Mutating a nanobody against a helical face of a Streptomyces oxidoreductase

A protein surface that mixes small hydrophobic side chains with long charged ones poses a double problem. A binder must lie close enough to cover the nonpolar patches while giving nearby charges a partner or access to water. Such a surface, formed mostly by helices, was the site on this target, an SDR family NAD(P)-dependent oxidoreductase from Streptomyces. All structures and outcomes described here were computed rather than measured.

Target sequence: MTSALGGRPLEGLSAIVTGAGRGLGRVEALELARLGAAVVVNDYGRPGRDGSGEVSTGPAEEVAAEIRAAGGRAVAHIGDVSDHEQARELVALAVARFGKLDILVNNAGILRDRMVFSMSEDEWDSVVRVHLKGHFNTIRFASAHWRARAKSGEGGGEPDRVEVSLEMNPNDRVPLVPGKGKKQSS

Starting nanobody: EVQLVESGGGLVQPGGSLRLSCAASGSIPGVVMQAWYRQAPGKGRELVAGIFTSGSTDYADSVKGRFTISRDNAKNTLYLQMNSLRPEDTAVYYCAFVAQTPETGTLYTYWGQGTLVTVSS

Here is the predicted structure of the unmutated complex.
Amino acid sequence: MTSALGGRPLEGLSAIVTGAGRGLGRVEALELARLGAAVVVNDYGRPGRDGSGEVSTGPAEEVAAEIRAAGGRAVAHIGDVSDHEQARELVALAVARFGKLDILVNNAGILRDRMVFSMSEDEWDSVVRVHLKGHFNTIRFASAHWRARAKSGEGGGEPDRVEVSLEMNPNDRVPLVPGKGKKQSS
Amino acid sequence: EVQLVESGGGLVQPGGSLRLSCAASGSIPGVVMQAWYRQAPGKGRELVAGIFTSGSTDYADSVKGRFTISRDNAKNTLYLQMNSLRPEDTAVYYCAFVAQTPETGTLYTYWGQGTLVTVSS
């Protein structure tokens, strides 16, 4: 019996989605996997018991298991990307599991139960720290990987790397780099 | 040059146990993960288990609950305890140390030569 492989335009690519154990990040991870990408599902949430008292493997592993049950490839990463070393490990995991990193979706953010206009300064500073420092850390290590691949010739041709950042309270997503381009030679 | 040398492979019956060891002959700067990979005949090489410098671990679903990765930093040795072995675990097992160079950020994998594990009745 011959399988049809059409409609998997990301087959052979690998992705990281940060904050992917919940909300929009979960949906993005599931969709990337449905399109054929291998996905590292990052979330800082740890295993434990949920509100009903049931044992949980944690939000990242729950999404990764969901992807695998649907026939996709995924691995969970439990980590806080605002921590420099944990972001480094996140990129290393993607390369170790999938051989490379092609797509970075910077989705992680701190959700508060309050609307923005009622946030304290400390709550606001926490949200800014996760969005900006976390995005910086993941971009730093992903970009180092992509630069090294370009110099070795492994990634040649048009870039197939996409960094996607989400704004606070991730109902919005803005690609950093539209479409095409290679680094200018120096 | 650093060498990784695996040992502990062999023939074992289903349900049996083996303990793989990987000794590193020197220091690798910038190690981020130590891992075991395996390659069954006619298949690609797959990650079996990894342990980060932080101590966090990652296991393939097919080995969770049966295999345990560990390390002894004083002996510069990585281990894989394999329990409840199945014929599907038959493969060449490779030790791998993944390092990141500080100058370029390049991830390099240092590989061992491999040790054969055969699970057969």

Residues are numbered sequentially along each chain, not by an antibody scheme. In the starting model, the nanobody's three binding loops, CDR1, CDR2 and CDR3, joined its framework in covering the target's helix from Arg88 to Arg97. Every mutation below was in the nanobody. Each candidate was made from, and compared with, the working design, meaning the best one up to that point.

With Phe52 to Ala and Ser54 to Asn, both in CDR2, predicted affinity fell sharply. Phe52 had rested against the target's Glu89 and Leu93, while Ser54 hydrogen-bonded to Glu89 through both backbone and side chain. The candidate had no reliable pose, so any explanation is an inference: alanine offers little surface in place of a ring, and asparagine holds its polar group farther out than serine.

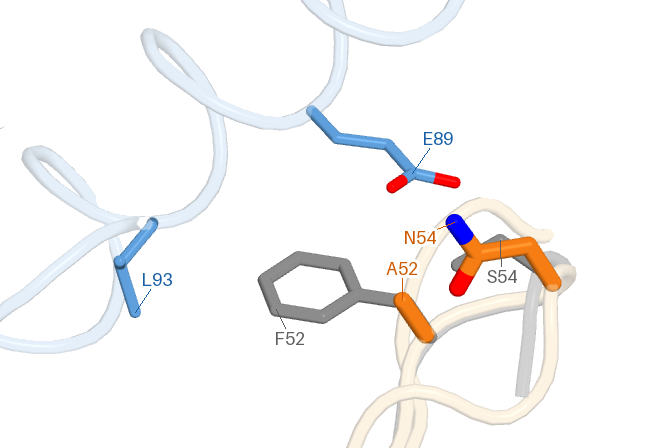
Phe52 to Ala and Ser54 to Asn, laid onto the earlier pose near target Glu89 and Leu93, with old side chains gray, new ones orange and target residues blue. In every panel, a dashed line is a polar contact in that particular model; some don't hold up in repeat predictions, and the text doesn't count them.

Grafting Thr53 to Asn and Asp58 to Leu onto the working design loosened its predicted grip. In CDR2, Thr53 had only grazed the target's Glu89, but Asp58 lay against Leu93 and formed a salt bridge with Arg97. Leucine cannot pair with a positive charge, which may explain the decline, although the new complex was too uncertain to inspect.

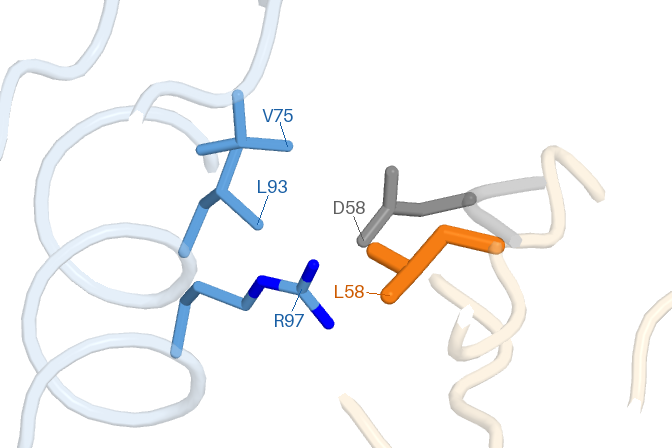
Asp58 to Leu, with target Val75, Leu93 and Arg97.

What Gly30 to Asn and Val32 to Gly did to predicted binding was greatly reduce it. In CDR1, Gly30 had no stable contact, whereas Val32 sat against the target's Arg88 and Ala92. No convincing pose emerged. Glycine would remove that packing and make the loop more flexible, but the asparagine could also have contributed.

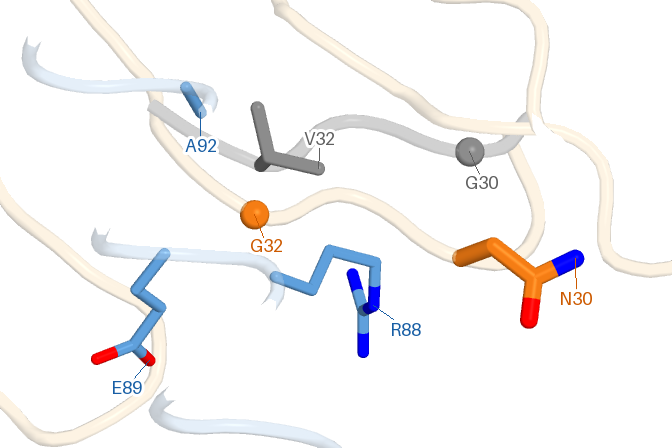
Val32 to Gly and Gly30 to Asn, with target Arg88, Glu89 and Ala92.

With Val32 to Leu and Phe52 to Leu, the computed affinity dropped steeply, and the binder's placement became uncertain. The original pair had covered the target's Arg88, Glu89, Ala92 and Leu93. Both replacements were still hydrophobic, so shape probably mattered: leucine is longer than valine and lacks phenylalanine's flat face.

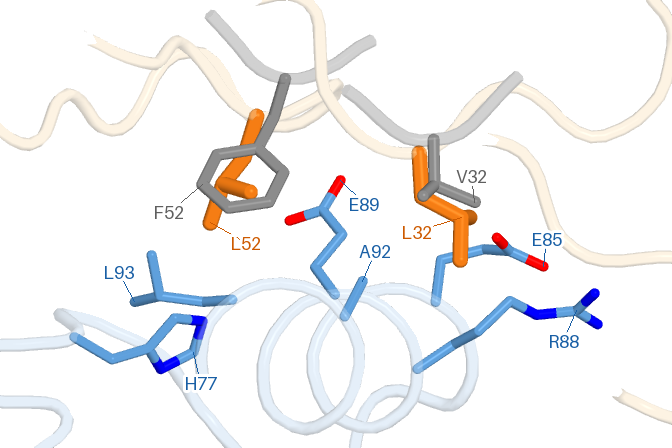
Val32 to Leu and Phe52 to Leu, with target Arg88, Glu89, Ala92 and Leu93.

Introducing Asp58 to Ser and Leu107 to Ala brought a large decline in modelled binding. Serine could not reproduce Asp58's salt bridge to the target's Arg97. In CDR3, alanine offered much less surface than Leu107, which had nestled against the target's Ala92 and Val95. Without a dependable pose, either change or both could have been responsible.

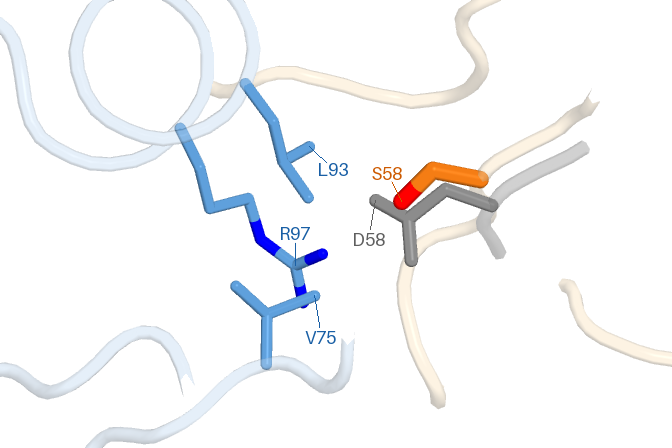
Asp58 to Ser, with target Val75, Leu93 and Arg97.

Compared with the working design, the binder carrying Val32 to Trp and Thr53 to Lys showed a large predicted loss of affinity. Lysine might in principle pair with the target's Glu89, which Thr53 had brushed, but no credible complex formed to support this. Tryptophan may have been too bulky for valine's place beside the target's Arg88 and Ala92.

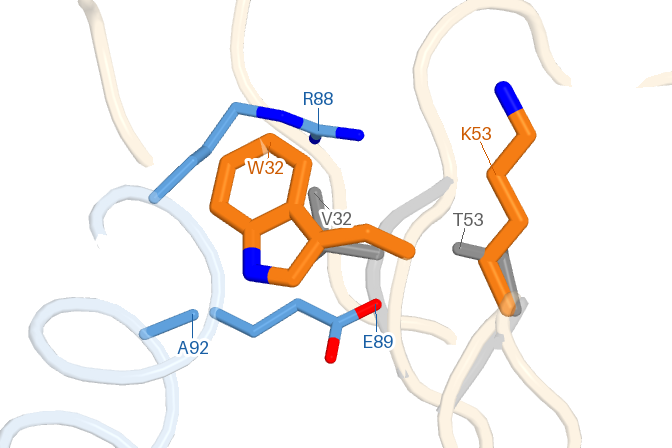
Val32 to Trp and Thr53 to Lys, laid onto the earlier pose near target Arg88, Glu89 and Ala92.

For Gly30 to Asn with Phe52 to Leu, the predicted binding outlook was strongly negative, with no settled pose. Since Gly30 had made no steady contact, removing the ring from the target's Glu89 and Leu93 was the more obvious suspect. Glycine can matter to loop shape without touching anything, however, so neither mutation could be cleared.

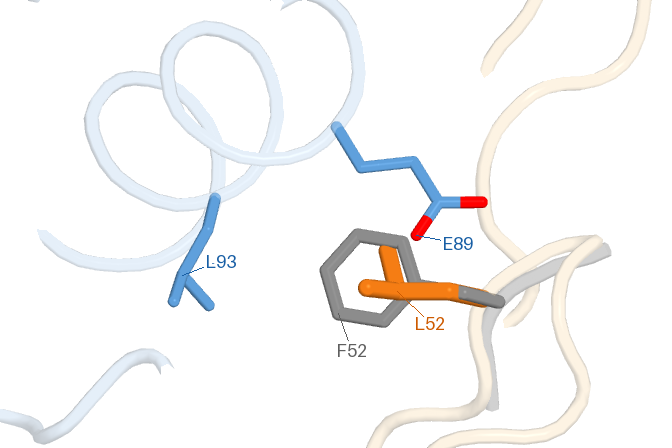
Phe52 to Leu, laid onto the earlier pose near target Glu89 and Leu93.

Adding Met33 to Ile and Thr104 to Gly greatly weakened the modelled grip. Met33 in CDR1 had leaned on the target's Ala96, and Thr104 in CDR3 had just reached Ala144. The new arrangement was unresolved. Isoleucine branches near the backbone and may not follow methionine's flexible path, while glycine may have loosened CDR3.

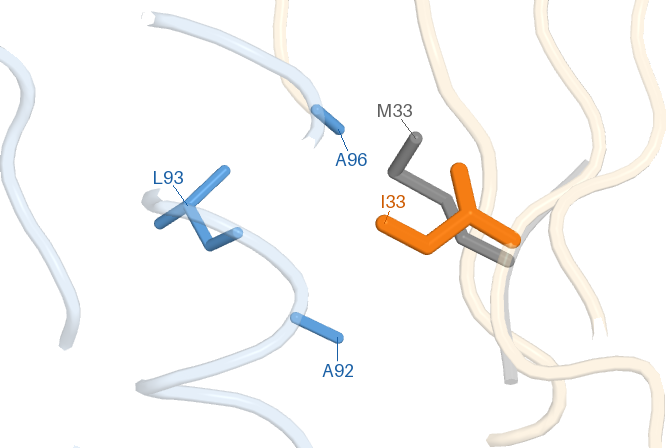
Met33 to Ile, with target Ala92, Leu93 and Ala96.

The effect of Phe52 to Tyr and Tyr59 to His was a steep reduction in predicted binding, again without a trustworthy pose. Tyr59 in CDR2 had hydrogen-bonded to the target's Arg97 through its backbone, which histidine could also do. Perhaps the added hydroxyl at position 52 fitted poorly near the target's Glu89 and Leu93, or the tyrosine side chain at 59 had supported the loop.

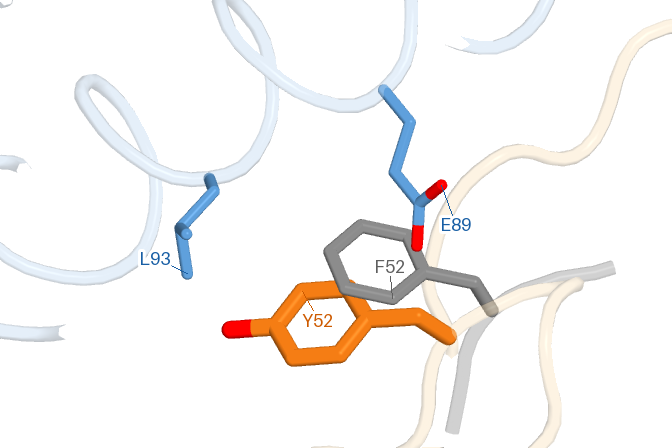
Phe52 to Tyr, with target Glu89 and Leu93.

With Val98 to Ile and Glu103 to Arg, both in CDR3, predicted affinity rose. Val98 had made no lasting contact, but isoleucine, one carbon larger, reached the target's Ala96. The binder's Val32 also gained contact with the target's Glu89. Position 103 had no steady partner before or after. The extra packing was a plausible cause, though the charge reversal may have helped too. This candidate became the working design, carrying both mutations forward.

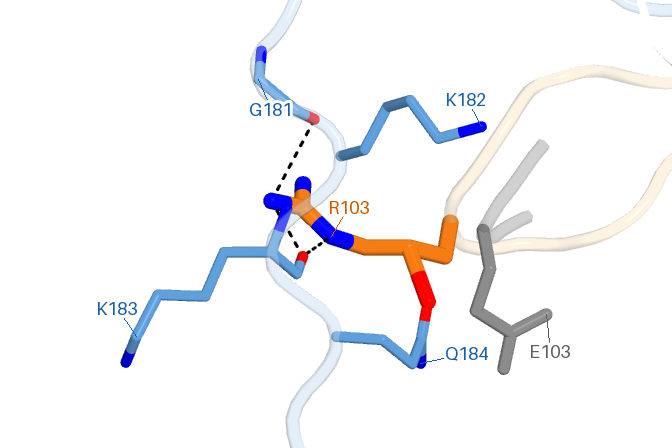
Glu103 to Arg, with target Gly181, Lys182, Lys183 and Gln184.

Introducing Phe52 to Arg and Tyr59 to Glu produced a large decline in computed binding. On paper, these charges complemented the target's Glu89 and Arg97, yet the candidate could not be placed with confidence. Arginine probably covered the target's Leu93 poorly, and the bond from position 59 to Arg97 had used the backbone, needing no charge.

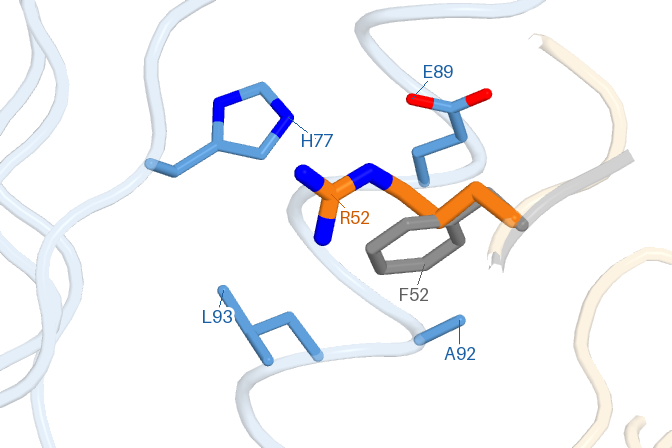
Phe52 to Arg, laid onto the earlier pose near target Glu89, Ala92 and Leu93.

Relative to the working design, the binder carrying Thr104 to Tyr and Gly105 to Phe showed essentially no change in predicted affinity. Both original CDR3 residues had skimmed the target's Ala144. Tyr104 lightly touched Ala144 and Arg147, while Phe105 packed against the target's Arg140 and Phe141. The loop could evidently accommodate rings, but the added contact brought no net gain, and neither mutation was kept.

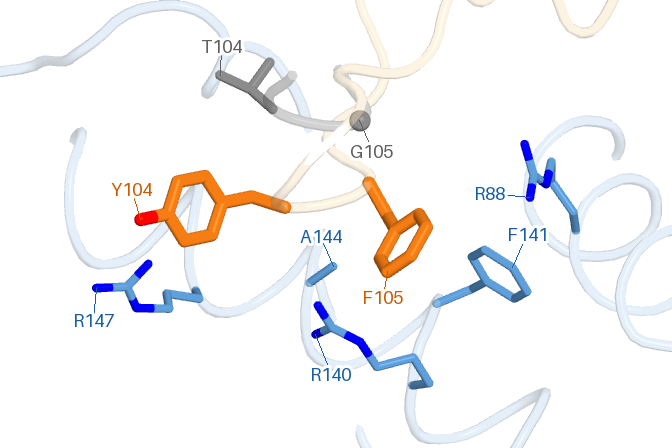
Gly105 to Phe and Thr104 to Tyr, with target Arg140, Phe141, Ala144 and Arg147.

For Thr104 to Met with Gly105 to Ile, the modelled outlook was strongly negative, and no reliable pose was found. The original faint contacts with the target's Ala144 did not explain this. Nor did size alone, since larger rings had been tolerated. Isoleucine's branching may have restricted the backbone at position 105.

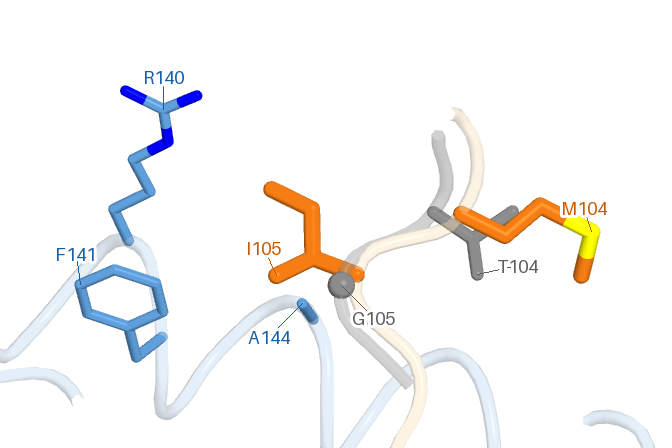
Gly105 to Ile and Thr104 to Met, with target Arg140, Phe141 and Ala144.

Grafting Phe52 to Arg and Arg103 to Gln onto the working design badly loosened its predicted grip and left its position uncertain. Arg103 had no regular target contact to lose, whereas Phe52 had covered the target's Glu89 and Leu93. Arginine at 52 had now accompanied two large losses with different partner mutations, making it the likelier cause.

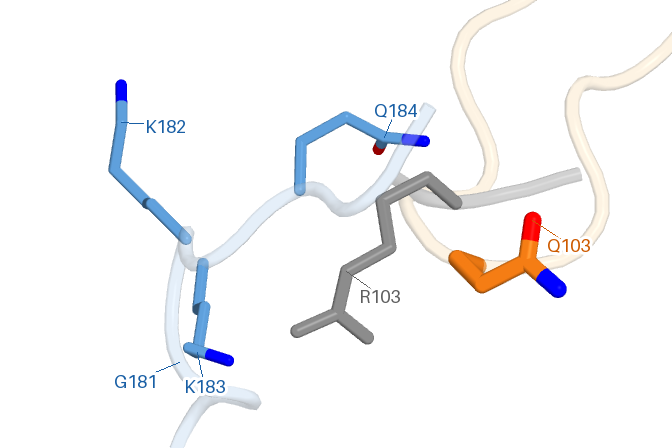
Arg103 to Gln, laid onto the earlier pose near target Gly181, Lys182, Lys183 and Gln184.

What Phe52 to Trp and Tyr59 to Phe did to computed binding was reduce it sharply. Here the pose could be read. Phe59 kept the backbone hydrogen bond to the target's Arg97, and Trp52 added Ala92 to its contacts with the target's Glu89 and Leu93. However, the binder's Val32 lost its packing on Glu89 and Ala92, and Ser54 lost its side-chain hydrogen bond to Glu89. The larger ring appeared to gain contact at its neighbors' expense.

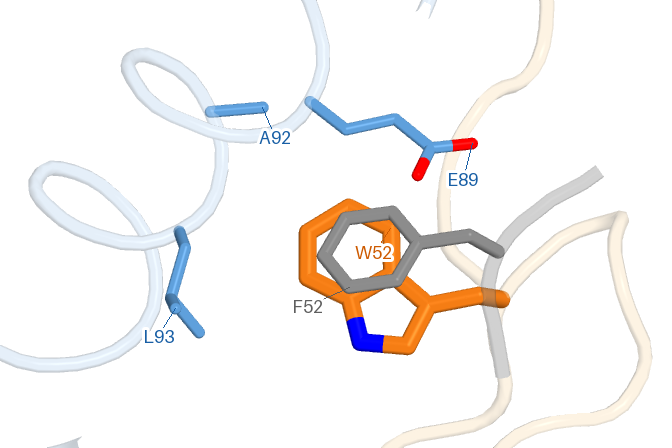
Phe52 to Trp, with target Glu89, Ala92 and Leu93.

With Phe52 to Ile and Leu107 to Val, expected affinity fell a long way, and no clear pose remained. In the working design, Leu107 lay against the target's Val91, Ala92 and Val95. Valine has less reach, and isoleucine cannot present a flat ring to the target's Glu89 and Leu93, so both patches may have fitted less well.

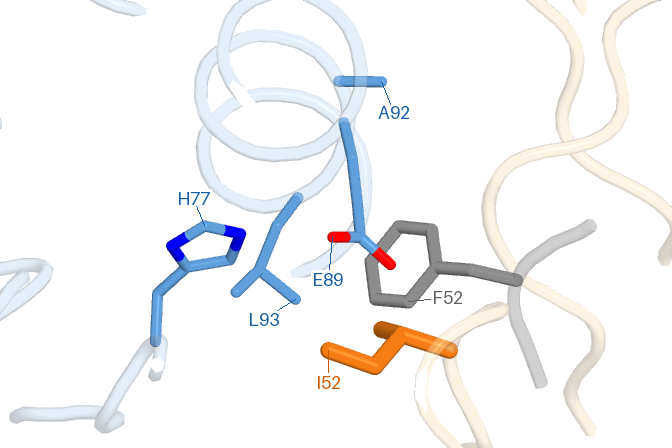
Phe52 to Ile, with target Glu89, Ala92 and Leu93.

Introducing Phe52 to Tyr and Leu107 to Ile gave a large decline in predicted binding, with no dependable structure. Isoleucine matches leucine in size but branches earlier, which might spoil the fit against the target's Val91, Ala92 and Val95. Tyrosine at 52 had already accompanied a large loss, though, so this said little about position 107 alone.

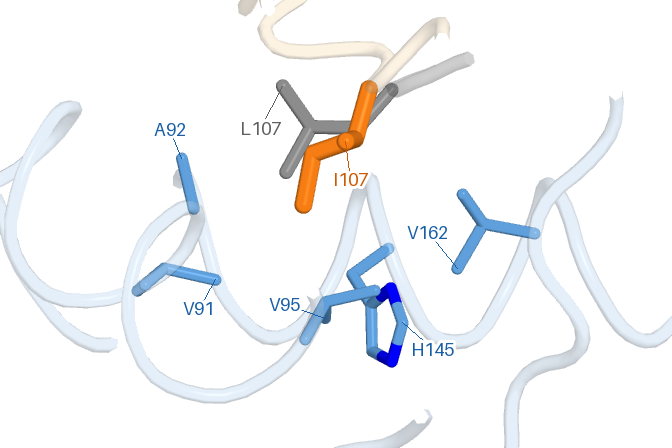
Leu107 to Ile, with target Val91, Ala92, Val95 and His145.

Compared with the working design, the binder carrying Thr101 to Ser and Thr106 to Gly showed a gain in predicted affinity. Position 101 in CDR3 had no steady contact in either form. Thr106 had pressed on the target's Ala148, whereas Gly106 only brushed Ala144, His145 and Ala148. Meanwhile, the binder's Leu107 gained a backbone hydrogen bond to the target's His145. Glycine may have let the loop settle into that bond, although the serine's share was unknown. Both mutations were kept.

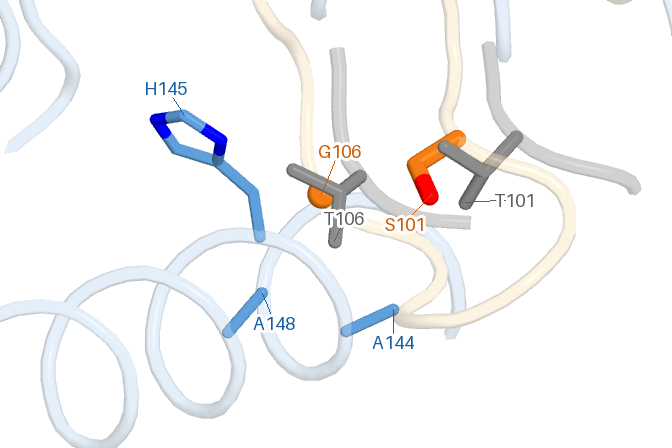
Thr106 to Gly and Thr101 to Ser, with target Ala144, His145 and Ala148.

That candidate was the best overall, combining Val98 to Ile, Thr101 to Ser, Glu103 to Arg and Thr106 to Gly, all in CDR3. It was predicted to bind far better than the starting nanobody, with moderate confidence in the modelled interface.

Final nanobody: EVQLVESGGGLVQPGGSLRLSCAASGSIPGVVMQAWYRQAPGKGRELVAGIFTSGSTDYADSVKGRFTISRDNAKNTLYLQMNSLRPEDTAVYYCAFIAQSPRTGGLYTYWGQGTLVTVSS

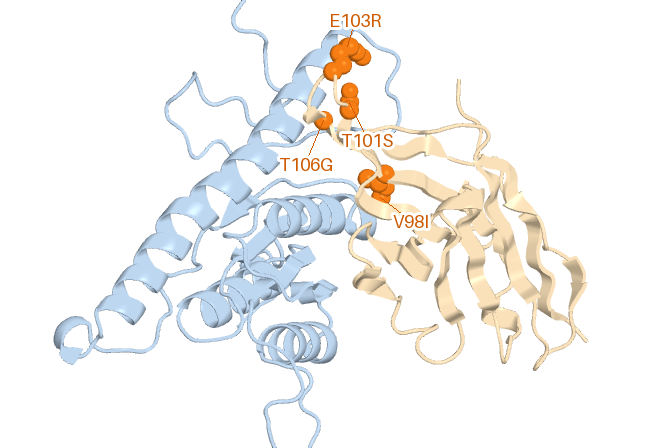
The whole final complex, with the target pale blue, the binder pale orange and side chains that differ from the start as orange spheres.

The predictions favored close hydrophobic packing along the target's main helix: binder Val32 on Arg88 and Ala92, Phe52 on Glu89 and Leu93, Met33 and Ile98 on Ala96, and Leu107 on Val91, Ala92 and Val95. Polar partners surrounded this core. The binder's Ser54 hydrogen-bonded to the target's Glu89, Gln100 to Arg88, and Tyr37 to the backbone of Ala96. Its Asp58 and Asp61 paired with the target's Arg97 and Arg68, respectively, and its backbone at positions 59 and 107 bonded to Arg97 and His145.

Because mutations came in pairs, preferences at single positions remained inferences. The models favored keeping phenylalanine at binder position 52, where every replacement, whether smaller, larger or charged, accompanied a large loss. They also argued against changing the size or branching of Val32, Met33 and Leu107, or removing the negative charge at 58. What they favored was an intact core with adjustments in CDR3, including a slightly longer hydrophobic side chain at 98 and glycine at 106.